Designing a nanobody against a GIY-YIG domain protein

A histidine on one of the target's helices stands out at this binding site, which also takes in a pair of arginines on another helix and a loop carrying proline, serine and valine. The target is a GIY-YIG domain-containing protein from Terriglobia, possibly shown as just one domain, and the binder is a 120-residue nanobody.

Target sequence: MPFEQITPRPFTAEGVHTYAPSVGGVYGISNAREWIYIGHTDNIRRALLDHFQDAGSDLMRKKPQGFVYEVCDELRCLSRQNRLVLEYEPACNRRSHGDR

Starting nanobody: QVQLQESGGGLVQPGGSLRLSCAASGSPIGILVVGWYRQDPGKGRELVALIETDGDTWYAGSVKGRFTISRDNAKNTVYLEMSSLKPEDTAVYYCNAIEDGEGEERPSFWGQGTQVTVSS

Folding the sequences together gives this model.
Amino acid sequence: MPFEQITPRPFTAEGVHTYAPSVGGVYGISNAREWIYIGHTDNIRRALLDHFQDAGSDLMRKKPQGFVYEVCDELRCLSRQNRLVLEYEPACNRRSHGDR
Amino acid sequence: QVQLQESGGGLVQPGGSLRLSCAASGSPIGILVVGWYRQDPGKGRELVALIETDGDTWYAGSVKGRFTISRDNAKNTVYLEMSSLKPEDTAVYYCNAIEDGEGEERPSFWGQGTQVTVSS
């Protein structure tokens, strides 16, 4: 069950400013080889921009290149994100236990 | 329809301060998402600061703590207050404004740029 957006946007702060909306939804981050991370948020633009503040993260070490998103309300976002994670098994969503 | 005019650039010594202005016409600035970009010759534009319509802000790591973006709706203007300036902040600074909303067909507008030069 793929993302509705068919054209990935550049995963850069500039691309996020240009294309990502400041509303709730789900988003996916990818490189040329795989889906890296799928999340849900009450603010897609802010969530995507925040990833650039954590340059040492596992996500950023995968050298992300593109992003997609879908706008949805809070209840749909959680369900939608869960289904997308099951579908794509993104590399960085497997951290489901508390790690310290 | 929306036109942006930057001002406030100039020559400043390292450690100095400048305030850039981005004055808008054709639309209220408060309904626009405004970003400050900078560009070195021969390079792409880097987003350095962003202010949302609700006033939330974001800063690139290279300027966080030194630059402050703000908005004055009465003057229809967004500011970038730059302090502790370094030679690497030398660039042409542009403002960009995008109508807030969902979807991919939001108009975006650029100013003509203002030069900031930091040298001793």

Residues are numbered sequentially along each chain, with no antibody numbering scheme. All structures and outcomes here are computed, and none has been checked by experiment.

At the start, the binder's Tyr37, Leu47, Leu50, Asn96 and Ile98 gather around the target's His17, while its Glu52, Asp56 and Asp100 pair with the target's Arg45 and Arg46. Every swap is in the binder, and each variant is built on and compared with the best design so far.

1. The first variant changes isoleucine 98 to leucine and aspartate 100 to proline, both in CDR3, and it ranks worse. Ile98 lies against the target's His17 and Thr18, and Asp100 forms a salt bridge with the target's Arg45. Proline removes that charge and constrains the backbone, which may be the cost, but the variant has no reliable modelled pose and the two swaps cannot be separated.

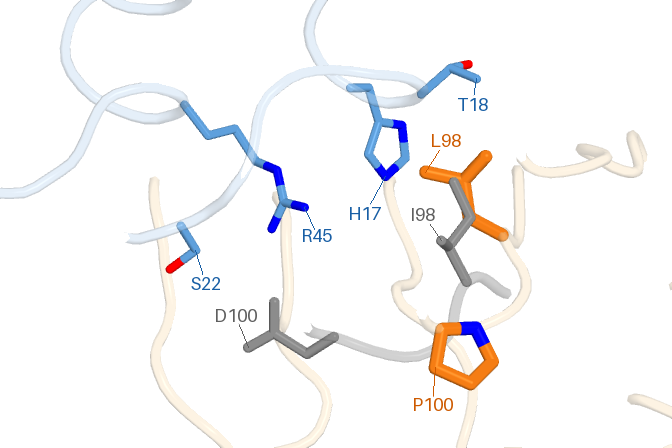
Isoleucine 98 to leucine and aspartate 100 to proline near the target's His17, Thr18, Ser22 and Arg45, with old side chains gray, new ones orange and target residues blue. Dashes in these pictures mark polar contacts in a single prediction; a bond that most other predictions lack is treated as absent in the text.

2. With glycine 35 to proline in CDR1 and tryptophan 58 to aspartate in CDR2, computed binding goes far down. Gly35 only grazes the target's His17, whereas Trp58 rests on the target's Ala13 and Leu49. The variant cannot be placed with confidence. A small charged group is a poor match for that nonpolar patch, though proline could also distort the nanobody.

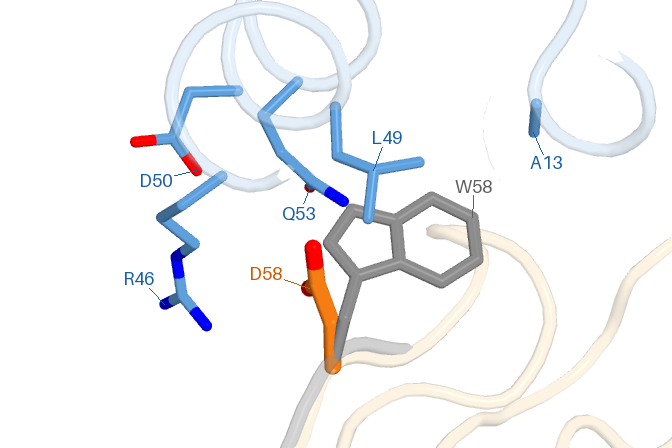
Tryptophan 58 to aspartate, laid onto the earlier design's pose, near the target's Ala13, Arg46, Leu49 and Gln53.

3. Tryptophan 58 to methionine comes with three CDR3 swaps: glutamate 102 to valine, glycine 103 to tryptophan and arginine 106 to leucine. The variant comes out far behind in the prediction, and its pose is uncertain. Besides replacing the ring at 58, it alters Glu102, which touches the target's Val23, adds bulk near the target's Tyr19 and Tyr69, and removes the side chain that hydrogen-bonds to the target's Thr18 backbone. Any of these could contribute.

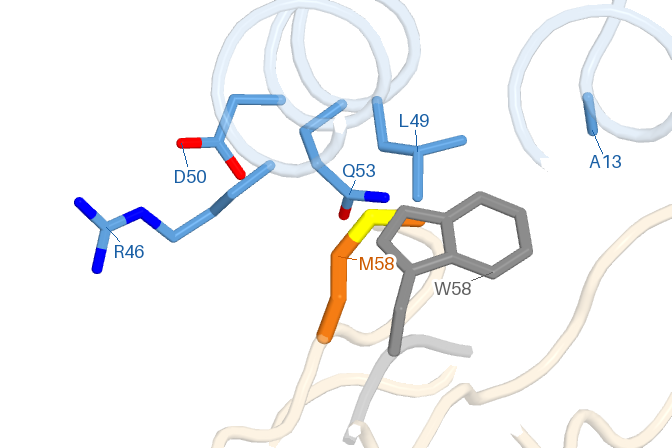
Tryptophan 58 to methionine near the target's Ala13, Arg46, Leu49 and Gln53.

4. Valine 33 to alanine, alone in CDR1, is predicted to bind worse. Val33 leans on the target's Arg45, and alanine may be too short to do so. No dependable pose is available to confirm this.

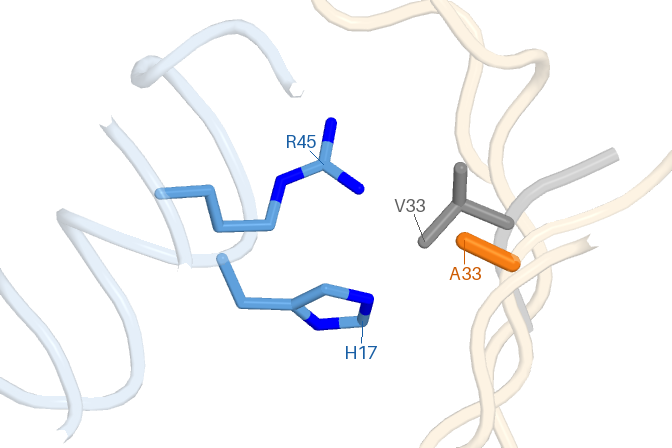
Valine 33 to alanine beside the target's His17 and Arg45.

5. Tryptophan 58 to tyrosine, also alone, ranks far worse and again leaves the pose uncertain. Even another aromatic residue does not stand in for Trp58, which suggests that the target's Ala13 and Leu49 call for the breadth of tryptophan's double ring. That would fit the aspartate and methionine variants too.

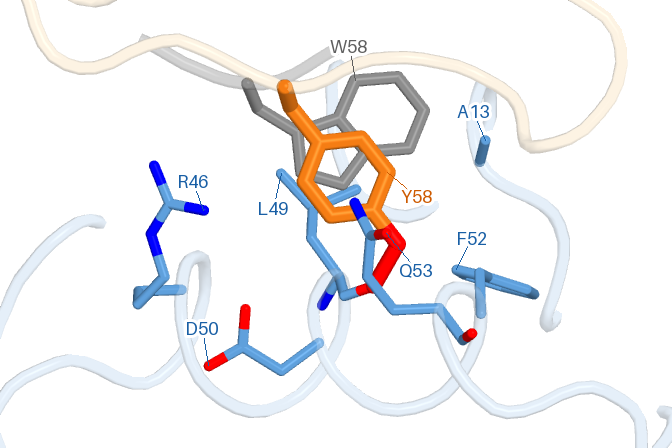
Tryptophan 58 to tyrosine near the target's Ala13, Leu49, Phe52 and Gln53.

6. Glutamate 52 to glutamine in CDR2, together with asparagine 96 to valine in CDR3, sends computed binding sharply down. Glutamine lacks the charge with which Glu52 pairs with the target's Arg45, and valine replaces a polar neighbor of the target's His17. The model finds no convincing arrangement, and either swap may be responsible.

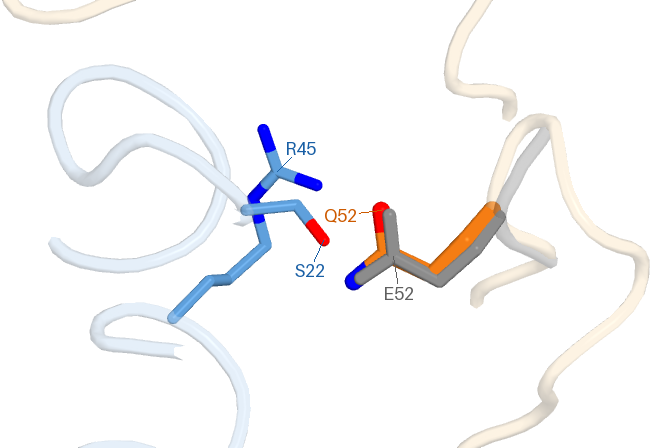
Glutamate 52 to glutamine, laid onto the earlier design's pose, near the target's Ser22 and Arg45.

7. Aspartate 56 to histidine in CDR2 is predicted to bind better and becomes the best design so far. Asp56 forms a salt bridge with the target's Arg46; histidine instead lies against that arginine and hydrogen-bonds to it. The binder's Asp54 takes over the salt bridge, so Arg46 appears to gain a partner without losing its countercharge. Farther away, the binder's Asp100 and Arg106 gain hydrogen bonds to the target's Ser22 and Ala20 backbone, respectively.

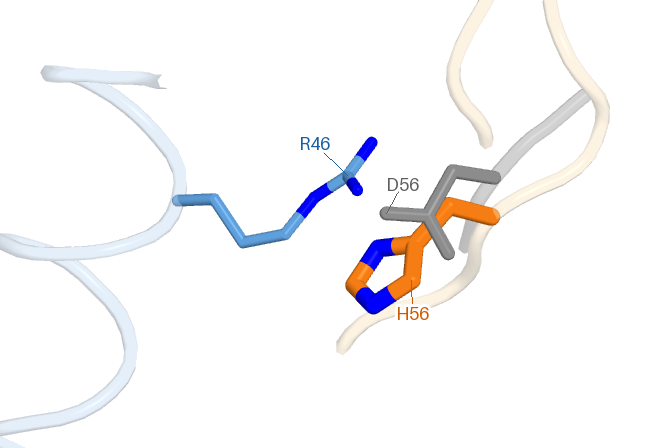
Aspartate 56 to histidine beside the target's Arg46.

8. Four swaps come together: valine 33 to threonine, isoleucine 98 to glutamine, aspartate 100 to glutamate and arginine 106 to methionine. Computed binding goes up by a large margin, and all four are carried forward. Gln98 replaces a nonpolar contact with hydrogen bonds to the target's Arg45 and His17 backbone. Met106 gives up arginine's backbone hydrogen bonds but settles against the target's Pro21 and removes a positive charge near Arg45. Glu100 keeps the salt bridge to Arg45, Thr33 makes only light contact, and the binder's Glu52 shifts from Arg45 to Arg46. A better polar and electrostatic match around Arg45 is a plausible reason, though no one swap can be credited.

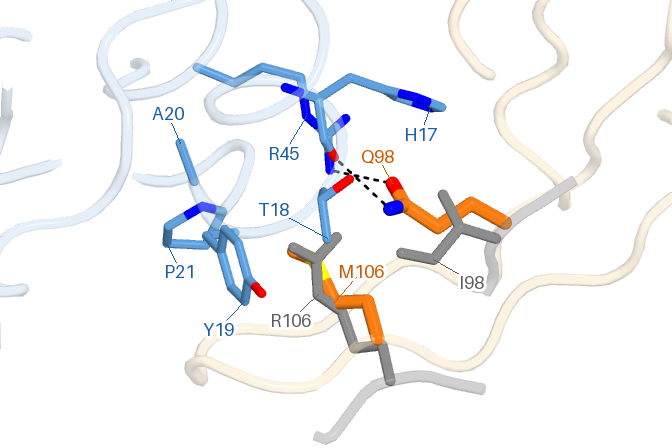
Arginine 106 to methionine and isoleucine 98 to glutamine near the target's His17, Thr18, Pro21 and Arg45.

9. Glycine 55 to aspartate in CDR2 ranks about the same and is not kept. Neither residue makes lasting contact with the target. The binder's Glu52 regains its salt bridge to the target's Arg45, with no evident benefit.

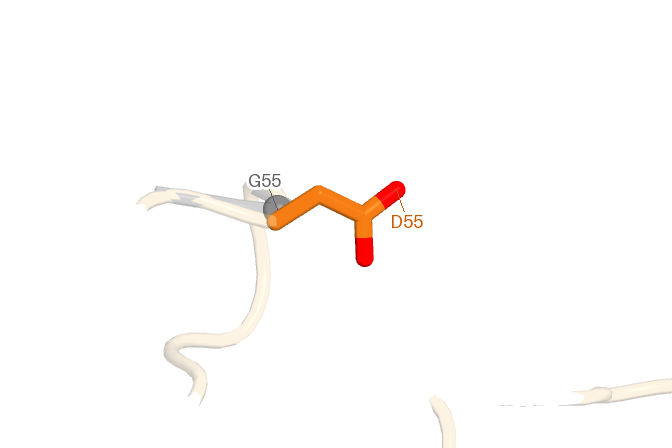
Glycine 55 to aspartate, with no target residue close enough to be drawn.

10. Combining glutamate 52 to aspartate with glycine 103 to aspartate puts the variant far behind in the prediction. The shorter Asp52 still pairs with the target's Arg46. Asp103 loses glycine's light contacts with the target's Tyr19, Pro21 and Tyr69, and the binder's Met106 comes off Pro21. A displaced CDR3 may be the cause, but shorter reach at 52 cannot be ruled out.

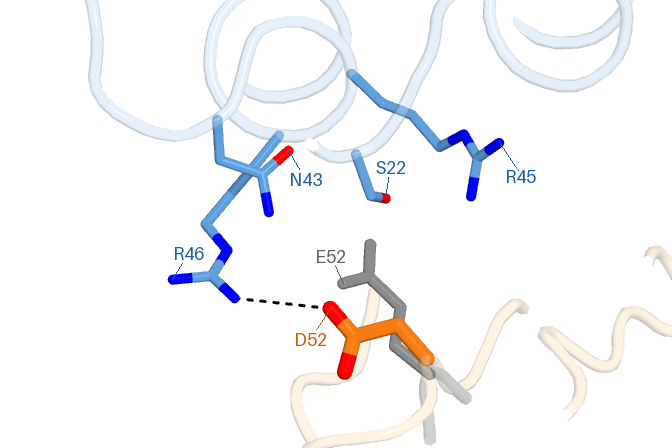
Glutamate 52 to aspartate near the target's Ser22, Asn43, Arg45 and Arg46.

11. Isoleucine 31 to aspartate in CDR1 and glutamate 102 to arginine in CDR3 rank better, giving a new best design so far. Position 31 has no stable target contact before or after. Glu102 rests on the target's Val23, while Arg102 only brushes the target's Pro21, Val23 and Val71. Elsewhere, the binder's Glu52 recovers the target's Arg45 and Gln98 gains a hydrogen bond to the target's Thr18 backbone, although Glu104 loses its salt bridge to the target's Arg9. The swapped residues' own contacts do not explain the gain, which may be indirect.

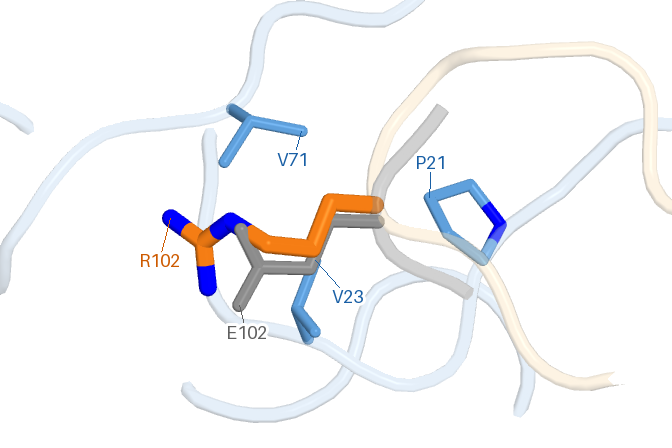
Glutamate 102 to arginine near the target's Pro21, Val23 and Val71.

12. Asparagine 96 to serine, glutamate 100 to lysine, arginine 102 to lysine and glutamate 104 to leucine, all in CDR3, are together predicted to bind much worse. Ser96 scarcely reaches the target's His17, and the other three new residues make no lasting contact. The target's Arg45 loses its salt bridges to both position 100 and Glu52. Reversing the charge at 100 is a likely culprit, though it is not tested alone.

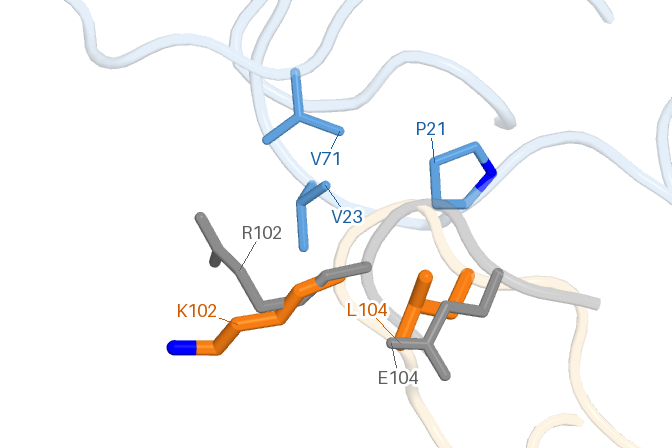
Glutamate 104 to leucine and arginine 102 to lysine near the target's Pro21, Val23 and Val71.

13. With glycine 103 to leucine as the only swap, computed binding goes down. Leucine reaches the target's Val71 but gives up glycine's backbone hydrogen bond to the target's Tyr69. Some new contacts form elsewhere, yet the binder's Gln98 loses the target's Thr18 backbone and Met106 leaves the target's Tyr19. The loop seems to sit best with no side chain here, in keeping with the tryptophan and aspartate variants.

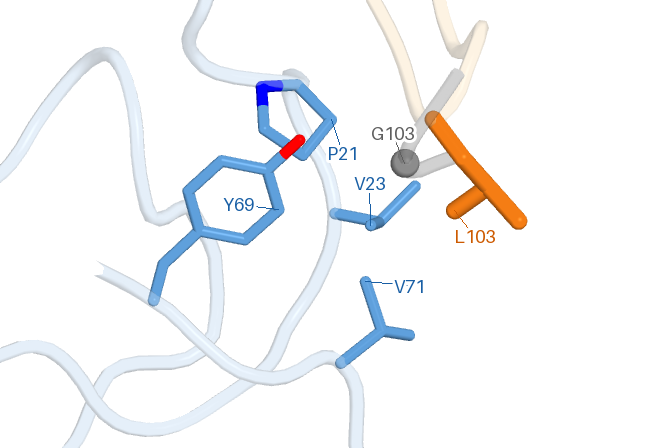
Glycine 103 to leucine near the target's Pro21, Val23, Tyr69 and Val71.

14. A variant carrying glutamate 52 to proline, glycine 101 to alanine, glutamate 104 to lysine and glutamate 105 to aspartate ranks far worse. By now Glu52 hydrogen-bonds to the target's Ser22 and pairs with both Arg45 and Arg46, and proline does none of this. Ala101 and Lys104 touch the target only lightly. Asp105 gains a salt bridge to the target's Arg9, apparently too little to offset the losses, which again include the target's Thr18 and Tyr19.

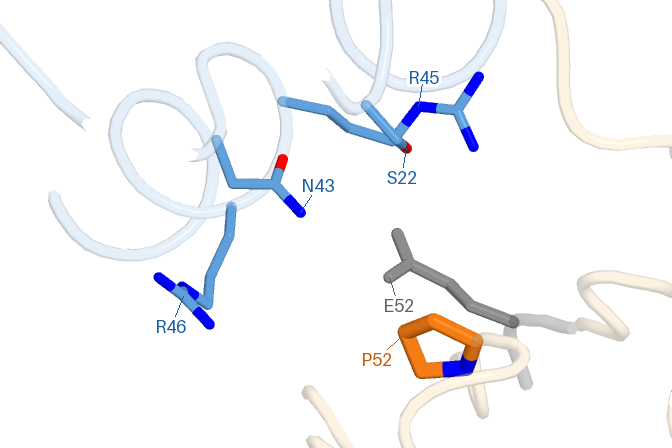
Glutamate 52 to proline near the target's Ser22, Asn43, Arg45 and Arg46.

15. Threonine 33 to leucine with glutamate 105 to tryptophan comes out far behind in the prediction. Both add surface contact, Leu33 with the target's His17 and Arg45 and Trp105 with its Thr18 and Tyr19. However, the hydrogen bond from Thr33 to Arg45 disappears, as do those from the binder's Gln98 to Arg45 and Thr18 and from Glu52 to Ser22. The added bulk probably disturbs this polar network.

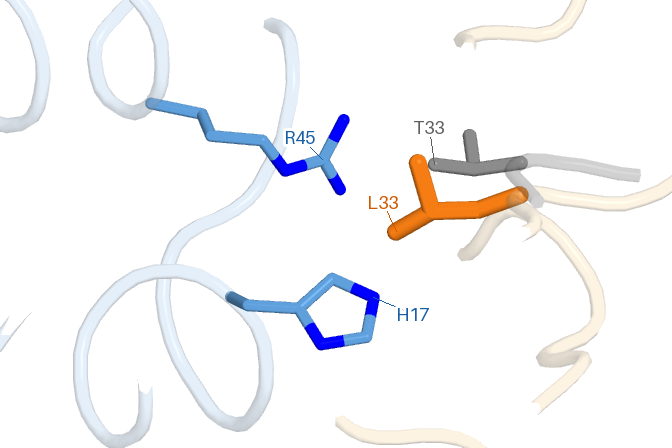
Threonine 33 to leucine beside the target's His17 and Arg45.

16. Glutamate 52 to proline, this time with asparagine 96 to aspartate, is predicted to bind much worse. Pro52 again makes no lasting contact, and the binder's Glu100 also loses the target's Arg45. Asp96 gains a hydrogen bond to the target's His17, but the binder's Tyr37 loses its own. Stripping acidic partners from the arginines is a likely cause, though the swap at 96 may contribute.

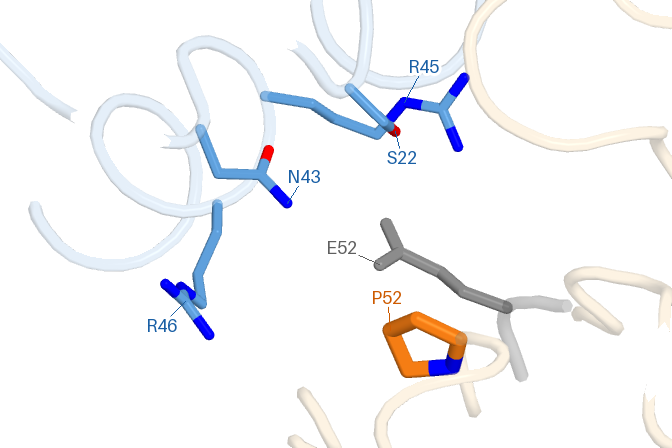
Glutamate 52 to proline shown with the target's Ser22, Asn43, Arg45 and Arg46.

The overall best is variant 11, which has a confidently modelled interface and ranks far better than the start. It carries Asp31, Thr33, His56, Gln98, Glu100, Arg102 and Met106.

Final nanobody: QVQLQESGGGLVQPGGSLRLSCAASGSPIGDLTVGWYRQDPGKGRELVALIETDGHTWYAGSVKGRFTISRDNAKNTVYLEMSSLKPEDTAVYYCNAQEEGRGEEMPSFWGQGTQVTVSS

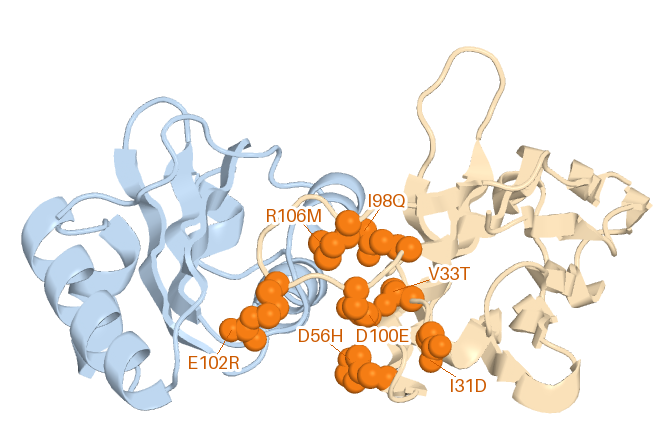
The final complex, with the target pale blue, the binder pale orange and side chains that differ from the start as orange spheres.

The predictions favor a binder that surrounds the target's two arginines with acidic and polar groups. Glu52 spans both, Glu100, Gln98 and Thr33 meet Arg45, and Asp54 and His56 meet Arg46. The target's His17 is held by the binder's Tyr37, Leu47, Leu50 and Asn96, and its Ala13 and Leu49 favor tryptophan at 58. Along the target's Tyr19 to Pro21, the best design uses uncharged Met106, with Gly103 bonding through its backbone to the target's Tyr69.

On the evidence of single swaps, the predictions argue against a smaller ring at 58, alanine at 33 and bulk at 103. Less directly, from combined swaps, they discourage replacing Glu52 or Asn96, removing the negative charge at 100, and adding large nonpolar residues at the expense of the hydrogen bonds around the target's Arg45.